Substitutions in an antibody Fv modeled against a bacterial chagasin domain protein

The target is a bacterial proteinase inhibitor I42 chagasin domain-containing protein.

Target sequence: MLELNLQETNQIFLGERVTITLKEHGSVGIKSKAITNDESIISYVTSNFEYSNATIPMQPGGDGGHRTYVFKANKSGNTTITTQRIFRGRLEHEHNIDIIVTA

Starting Fv, numbered sequentially along each chain: VH: QVHLQQSGAELMKPGASVKISCKATGYDLTYHYTEWVKQRPGHGLEWLGEIYAYTDLIHYNEKFKGKATFTTDTSSNTAYMQLSSLTSEDSAVYYCSRKFGANFVQYWGQGTSVTVSS VL: DIVMTQATPSIPVTPGESVSISCRSNKSLLNINGFNELYWFLQRPGQSPRLLIFRASFRLSGVPDRFSGSGSGTAFTLRISRVEAADVGIYFCLQYLQKPYTFGAGTKLELK

Predicted starting complex, target first:
Amino acid sequence: MLELNLQETNQIFLGERVTITLKEHGSVGIKSKAITNDESIISYVTSNFEYSNATIPMQPGGDGGHRTYVFKANKSGNTTITTQRIFRGRLEHEHNIDIIVTA
Amino acid sequence: QVHLQQSGAELMKPGASVKISCKATGYDLTYHYTEWVKQRPGHGLEWLGEIYAYTDLIHYNEKFKGKATFTTDTSSNTAYMQLSSLTSEDSAVYYCSRKFGANFVQYWGQGTSVTVSS
Amino acid sequence: DIVMTQATPSIPVTPGESVSISCRSNKSLLNINGFNELYWFLQRPGQSPRLLIFRASFRLSGVPDRFSGSGSGTAFTLRISRVEAADVGIYFCLQYLQKPYTFGAGTKLELK
Repeated sequence: MLELNLQETNQIFLGERVTITLKEHGSVGIKSKAITNDESIISYVTSNFEYSNATIPMQPGGDGGHRTYVFKANKSGNTTITTQRIFRGRLEHEHNIDIIVTA
Repeated sequence: QVHLQQSGAELMKPGASVKISCKATGYDLTYHYTEWVKQRPGHGLEWLGEIYAYTDLIHYNEKFKGKATFTTDTSSNTAYMQLSSLTSEDSAVYYCSRKFGANFVQYWGQGTSVTVSS
Repeated sequence: DIVMTQATPSIPVTPGESVSISCRSNKSLLNINGFNELYWFLQRPGQSPRLLIFRASFRLSGVPDRFSGSGSGTAFTLRISRVEAADVGIYFCLQYLQKPYTFGAGTKLELK
């Protein structure tokens, strides 16, 4: 699956599954969201969390890692996916990723 | 304009370590995978692994785990690869690249030659 | 690991000829979305590799249309129509389906 560019316009093919990977750190209160702005063009499929260092014994505050969001391109068109960094329940940062789905 | 500039050629002794740099201009390397590739005559091209600085995600080719170590310095927009315990088998040209992505583009550095004396 | 095989190490050509370069994998390169994760590179003498074809058949922007890729699953072909002197170099296939990503050994295109 192709990782989307967080800072550039993304061209993808119809039928493609793509990923967005965002930081999370539960013990610090850092959560993420990735939200499609048009489910008919690109739809959410699933997400999974992984610790940054799964091969080292867990230490206090070592629950940091990343969440990978999977989306599927269902229809040709232009839309956005909004990413959010949420710190202790408050929206801290928001960014729109431009998506172009081509047949 | 996207460009990847690698550090210069290295002549090294067996058992030493070397650190190769890959400086990105024209984009923020934090938000892109950087790949490392080894090229030896007679052995072709070998993928060493990748690093994604934004999430501290690193994937090594198992054959090179413990030999190669990837790091980044996001303030200087530079990726690094360190090779440890050098042997003659580490003599090669090493490339960094910005991994092929959703924009259907890829960029390569110019390569860094490492020669380990016998 | 997925093994990539380019059976022909070298092809001598005359400018204006058409050539085909083969690449095989020991495992299907079709991903879950129906794309073949097979990539073609050219490395000219003294240069870094340059991506030409992604996902078996799609040309990168700026690559001449005399380069075309075909194939599916385990067998792939790069065709170069009307070879030019600038096409000399080593052509590699790469699979991006499964880590570790692996290259073919290369096929050198040389002028007669």

All complexes described here are computer models, and the outcomes drawn from them are predictions, not measurements.

VH Thr55Val is predicted to be advantageous and becomes the best design so far. In CDR-H2, threonine lies against the target strand residues Thr21, Leu22 and His66. Valine keeps these contacts and adds target Lys23, although VH Tyr52 loses its contact with target Thr21. Valine resembles threonine with a methyl in place of the hydroxyl, which probably suits a position that packs without hydrogen bonding.

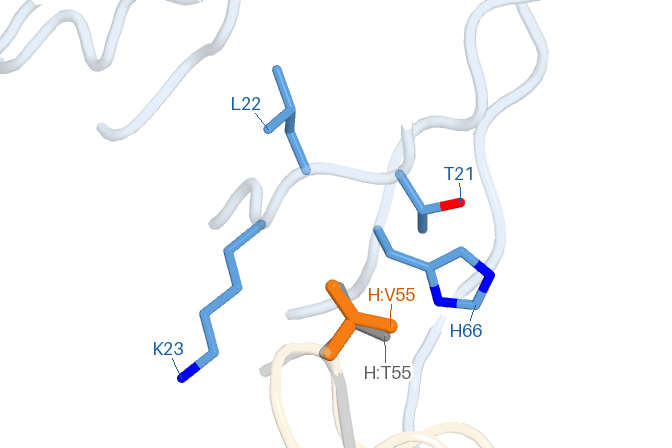
VH Thr55Val, with the old side chain in gray, the new one in orange, and target Thr21, Leu22, Lys23 and His66 in blue. Throughout, dashed lines are the polar contacts of just the one model drawn; the discussion ignores those that don't recur across predictions.

VH His32Tyr ranks about level with the best design so far and is not carried forward. Both rings at this CDR-H1 position rest against target Asn5, but histidine hydrogen bonds to that residue, whereas tyrosine bonds to target Glu8. Exchanging partners within the same target loop appears to be an even trade.

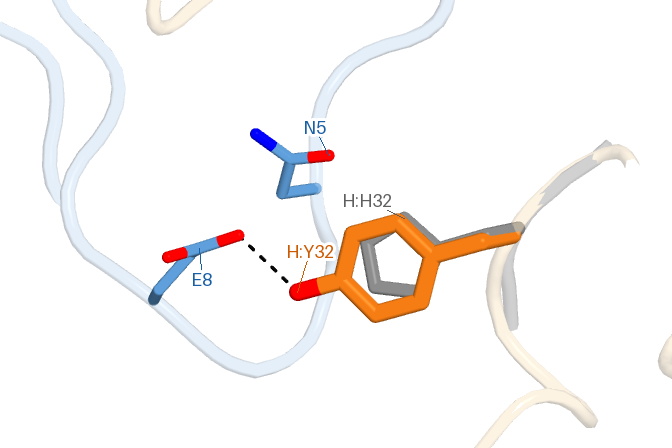
VH His32Tyr with target Asn5 and Glu8.

VL Phe54Trp is predicted to be damaging. This framework position contacts target Phe13 with either ring, but the variant loses the contacts of VH Tyr52 with target Glu3 and VH Phe104 with target Leu2. The larger indole gains no new partner and may shift the fit elsewhere.

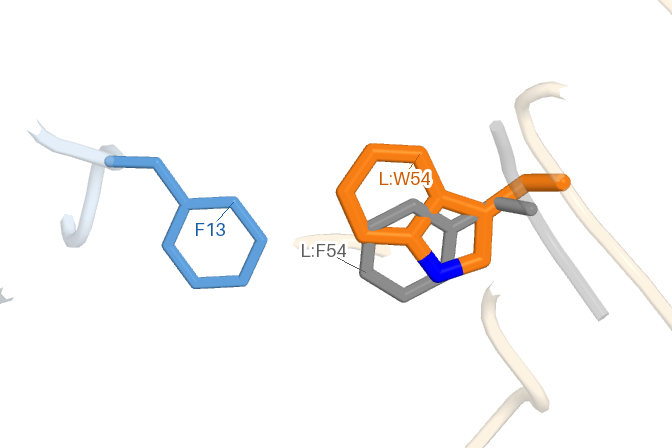
VL Phe54Trp beside target Phe13.

Combining the two as VH His32Tyr + VL Phe54Trp gives a variant that ranks lower than the best design so far. The tyrosine again moves its hydrogen bond from target Asn5 to Glu8, the tryptophan stays on target Phe13, and VH Phe104 again loses target Leu2. The single variants point to the tryptophan as the likely cause.

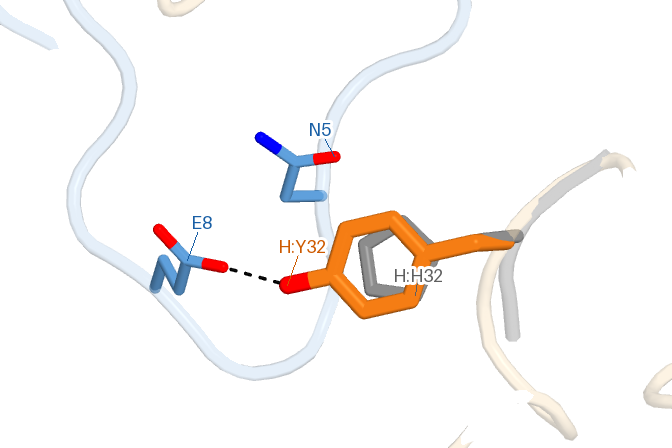
VH His32Tyr in the paired variant, with target Asn5 and Glu8.

VL Phe35His is predicted to be tolerated, with essentially no change in rank, and is not retained. The CDR-L1 phenylalanine lies against target Phe13 and Glu16, while histidine only grazes Glu16. The contacts do not explain why losing this packing costs so little.

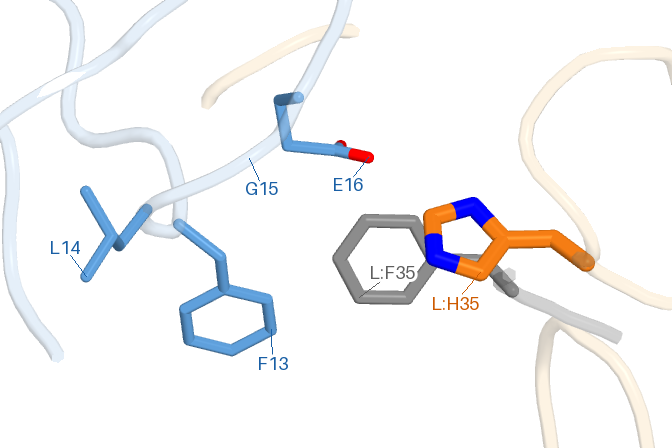
VL Phe35His with target Phe13, Leu14, Gly15 and Glu16.

VH Tyr52His + VL Arg55Gln ranks lower. In CDR-H2, histidine gives up the tyrosine's packing against target Glu3 and only brushes target Leu6. In CDR-L2, glutamine stays against target Leu2 but replaces the salt bridge to target Glu16 with a hydrogen bond. Elsewhere, VH His32 gains contact with target Glu8 and VH Asp56 with target Lys23, while VH Val55 trades packing against target His66 for a backbone hydrogen bond. The smaller ring, the lost charge pair or both could be responsible.

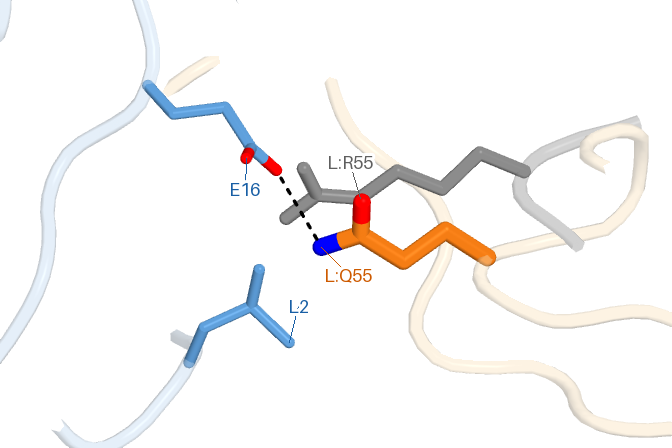
VL Arg55Gln with target Leu2 and Glu16.

For VH Tyr52Leu, the predicted effect is damaging. Tyrosine reaches Glu3 in the target's N-terminal loop, whereas leucine makes no lasting contact with the target. Hydrophobicity alone seems insufficient here, and the length and flat face of the ring probably matter.

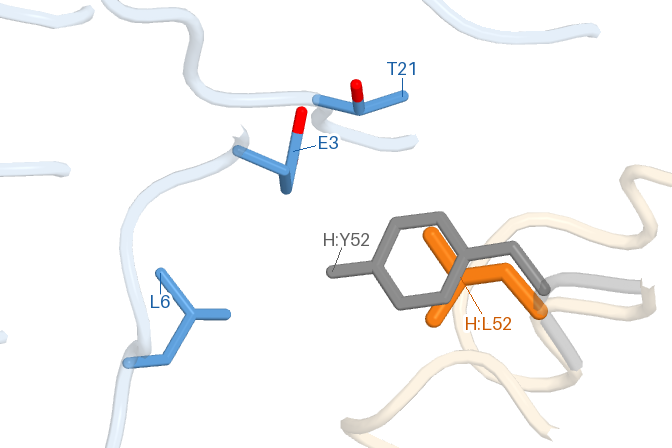
VH Tyr52Leu with target Glu3, Leu6 and Thr21.

VH Asp56Pro ranks lower than the best design so far. The aspartate has only a marginal contact with target Ser52, and proline has no persistent one. Neighboring VH Val55 also loses target Leu22. Because proline restricts the backbone and removes its amide hydrogen, the cost may come from reshaping CDR-H2.

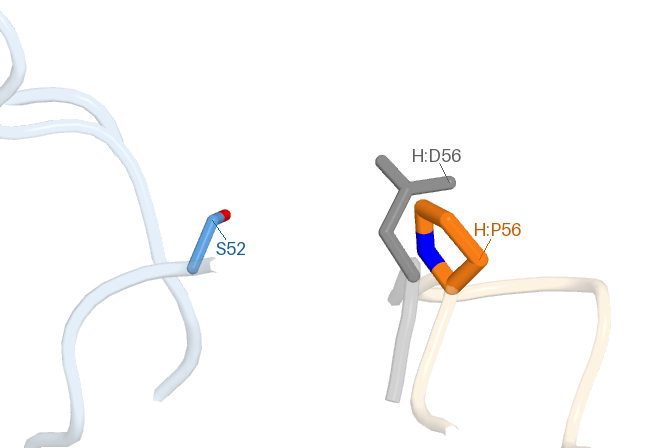
VH Asp56Pro with target Ser52.

VH Tyr52Thr is predicted to be strongly damaging. Like leucine, threonine loses target Glu3 and finds no steady replacement, and a hydrogen bond gained between VH Asn103 and target Glu8 does not compensate. The short, branched side chain may leave more empty space than leucine does, although the contacts alone do not account for the larger penalty.

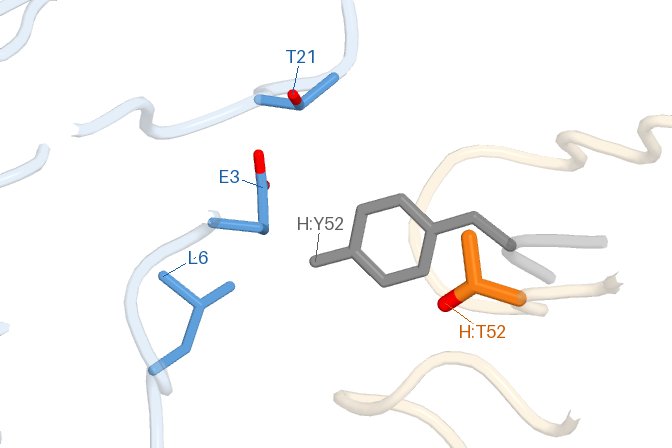
VH Tyr52Thr with target Glu3, Leu6 and Thr21.

With VH Gly101Thr + VH Val105Lys, the design ranks lower. In CDR-H3, glycine's faint contact with target Leu2 gives way to threonine packing against target Asn5. Lysine just reaches target Glu8, without a salt bridge, from a position where valine had no regular partner. VH Ala102 gains target Leu2, but VH Tyr52 loses target Glu3. That loss may contribute, though the effects of the two substitutions cannot be separated.

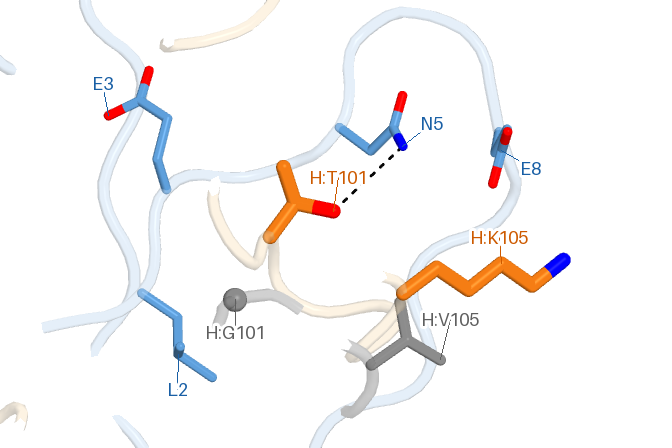
VH Gly101Thr + VH Val105Lys with target Leu2, Glu3, Asn5 and Glu8.

VH Gly101Ser + VH Ala102Thr ranks higher, and both substitutions join VH Val55 in the best design so far. Where glycine only skimmed target Leu2, serine hydrogen bonds to the backbone of target Glu3. Alanine touched target Asn10 and made a backbone hydrogen bond to target Asn5; threonine instead nestles among target Leu2, Leu4, Asn10 and Ile12 and hydrogen bonds to Asn10. VH His32 gains a hydrogen bond to target Glu8 and VL Asn33 a contact with target Glu16, while VH Phe104 loses target Leu2. Small hydroxyl-bearing side chains appear to suit this mix of aliphatic and polar groups, but the gain belongs to the pair.

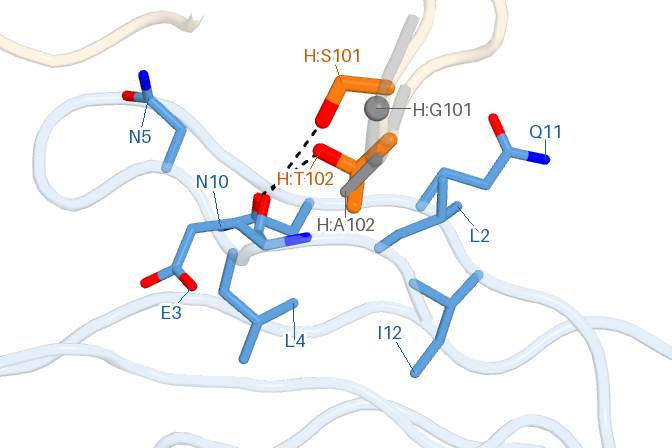
VH Gly101Ser + VH Ala102Thr with target Leu2, Glu3, Leu4, Asn5, Asn10, Gln11 and Ile12.

VH Tyr31Phe + VH Tyr52Glu ranks far lower. Beforehand, VH Tyr31 lies against target Leu6 and Gln7 and makes a backbone hydrogen bond to target Asn5, while VH Tyr52 meets target Glu3. The variant cannot be placed reliably on the target, so its contacts are unknown. Putting a carboxylate near Glu3 in place of a ring is a plausible cause, in line with the other substitutions at VH position 52, but the hydroxyl lost at VH position 31 may also matter.

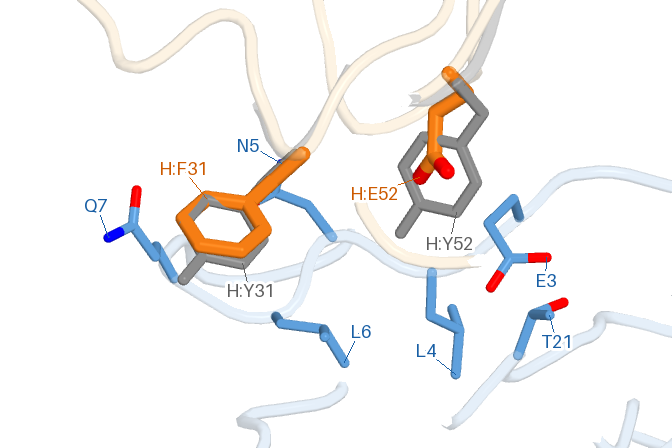
VH Tyr31Phe + VH Tyr52Glu laid onto the earlier design's pose, with target Glu3 through Gln7 and Thr21.

VH Tyr31Asn + VH Tyr54Leu is predicted to be severely damaging. Asparagine keeps target Gln7 but loses Leu6 and the backbone hydrogen bond to Asn5. Leucine keeps target Leu6 but loses Leu22 and the backbone hydrogen bond to Lys23. Hydrogen bonds from VH His32 to target Glu8 and VL Asn33 to target Arg17 also disappear, although VH Arg98 gains a salt bridge with target Glu8. The two tyrosines probably cover the surface around target Leu6 in a way that the smaller pair cannot.

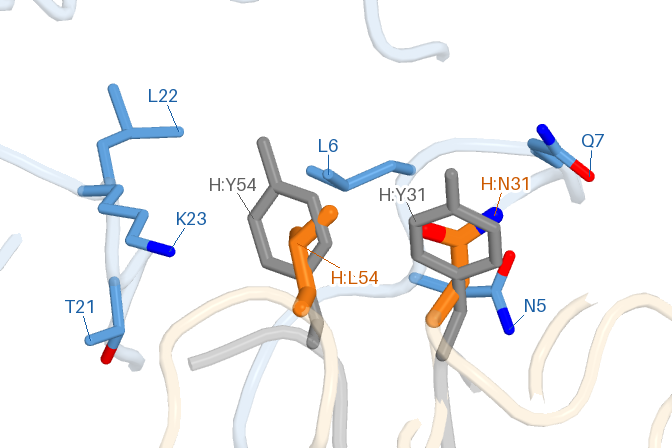
VH Tyr31Asn + VH Tyr54Leu with target Asn5, Leu6, Gln7, Thr21, Leu22 and Lys23.

VL Asn33Asp is predicted to be advantageous and is added to the best design so far. The CDR-L1 asparagine already sits against target Gly15, Glu16 and Arg17 and hydrogen bonds to Arg17. Aspartate keeps that packing, bonds to the Arg17 backbone and forms salt bridges with target Arg17 and Lys72. Adjacent VL Ile32 also comes into contact with target Arg17. Since the shape hardly changes, the benefit most likely comes from matching a negative charge to these two basic strand residues.

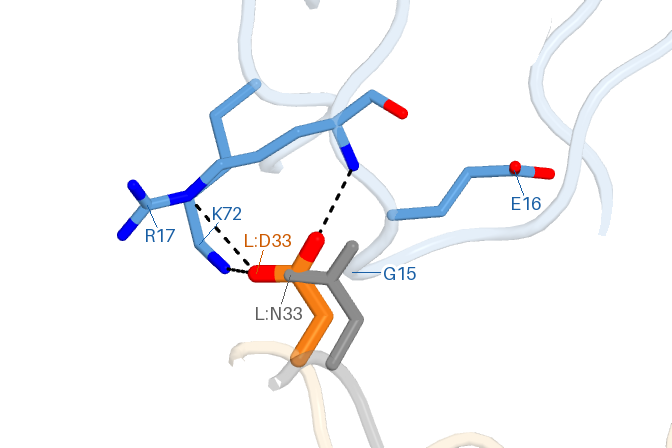
VL Asn33Asp with target Gly15, Glu16, Arg17 and Lys72.

VH Tyr54Ala + VH Thr102Glu ranks far below the best design so far. Alanine loses the tyrosine's packing against target Leu6 and Leu22, and the backbone hydrogen bond to target Lys23 is reduced to a glancing contact. Glutamate touches target Asn5 and Asn10, but gives up Leu2, Leu4, Ile12 and the Asn10 hydrogen bond, and brings its charge close to target Glu8. A new hydrogen bond from VH Asp28 to target Gln7 and a salt bridge from VH Asp56 to target Lys23 do not rescue the variant. Lost packing and charge repulsion may both contribute.

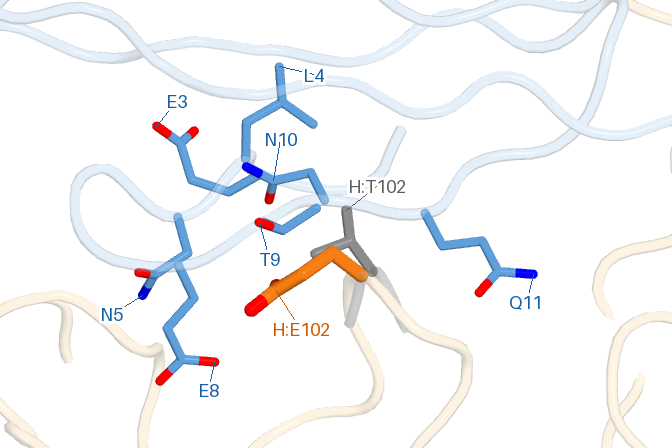
VH Thr102Glu with target Glu3, Leu4, Asn5, Glu8, Thr9, Asn10 and Gln11.

The best design overall carries VH Thr55Val + VH Gly101Ser + VH Ala102Thr + VL Asn33Asp. It ranks far higher than the starting Fv, and its interface is predicted with confidence.

Final Fv: VH: QVHLQQSGAELMKPGASVKISCKATGYDLTYHYTEWVKQRPGHGLEWLGEIYAYVDLIHYNEKFKGKATFTTDTSSNTAYMQLSSLTSEDSAVYYCSRKFSTNFVQYWGQGTSVTVSS VL: DIVMTQATPSIPVTPGESVSISCRSNKSLLNIDGFNELYWFLQRPGQSPRLLIFRASFRLSGVPDRFSGSGSGTAFTLRISRVEAADVGIYFCLQYLQKPYTFGAGTKLELK

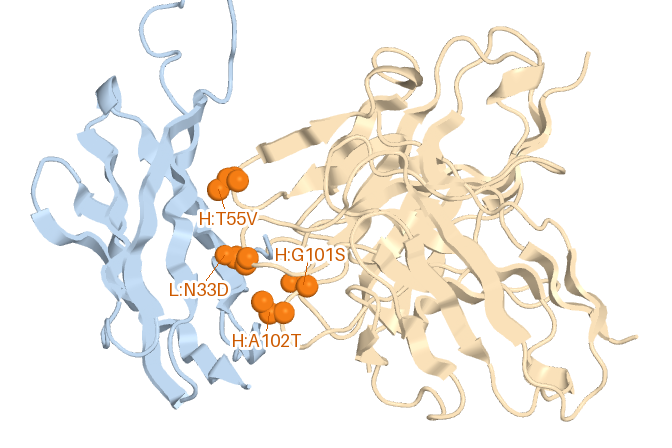
The final complex, with the target in pale blue, the binder in pale orange and the side chains that differ from the start as orange spheres.

The predictions favor a binder that covers the target's N-terminal loop and nearby strands with aromatic and compact side chains. Tyrosine at VH position 52, against target Glu3, is the best supported aromatic, since every variant replacing it ranks lower. VH Tyr31 and Tyr54 around target Leu6 also appear important, although that evidence comes only from paired substitutions. Valine is favored at VH position 55 against target residues 21 to 23 and His66, and serine with threonine at VH positions 101 and 102 against target residues 2 to 4, Asn10 and Ile12. Aspartate is favored at VL position 33, facing target Arg17 and Lys72. The best design also keeps VL Arg55 paired with target Glu16, and VH Phe104 and VL Phe35, Phe54 and Phe58 around target Phe13.

Tyrosine at VH position 32 and histidine at VL position 35 are tolerated without predicted gain. The predictions disfavor smaller side chains in place of the contacting VH tyrosines, tryptophan at VL position 54 and proline at VH position 56. With less certainty about the individual substitutions, they also disfavor VH Gly101Thr + VH Val105Lys and glutamate at VH positions 52 or 102, near the acidic target residues Glu3 and Glu8.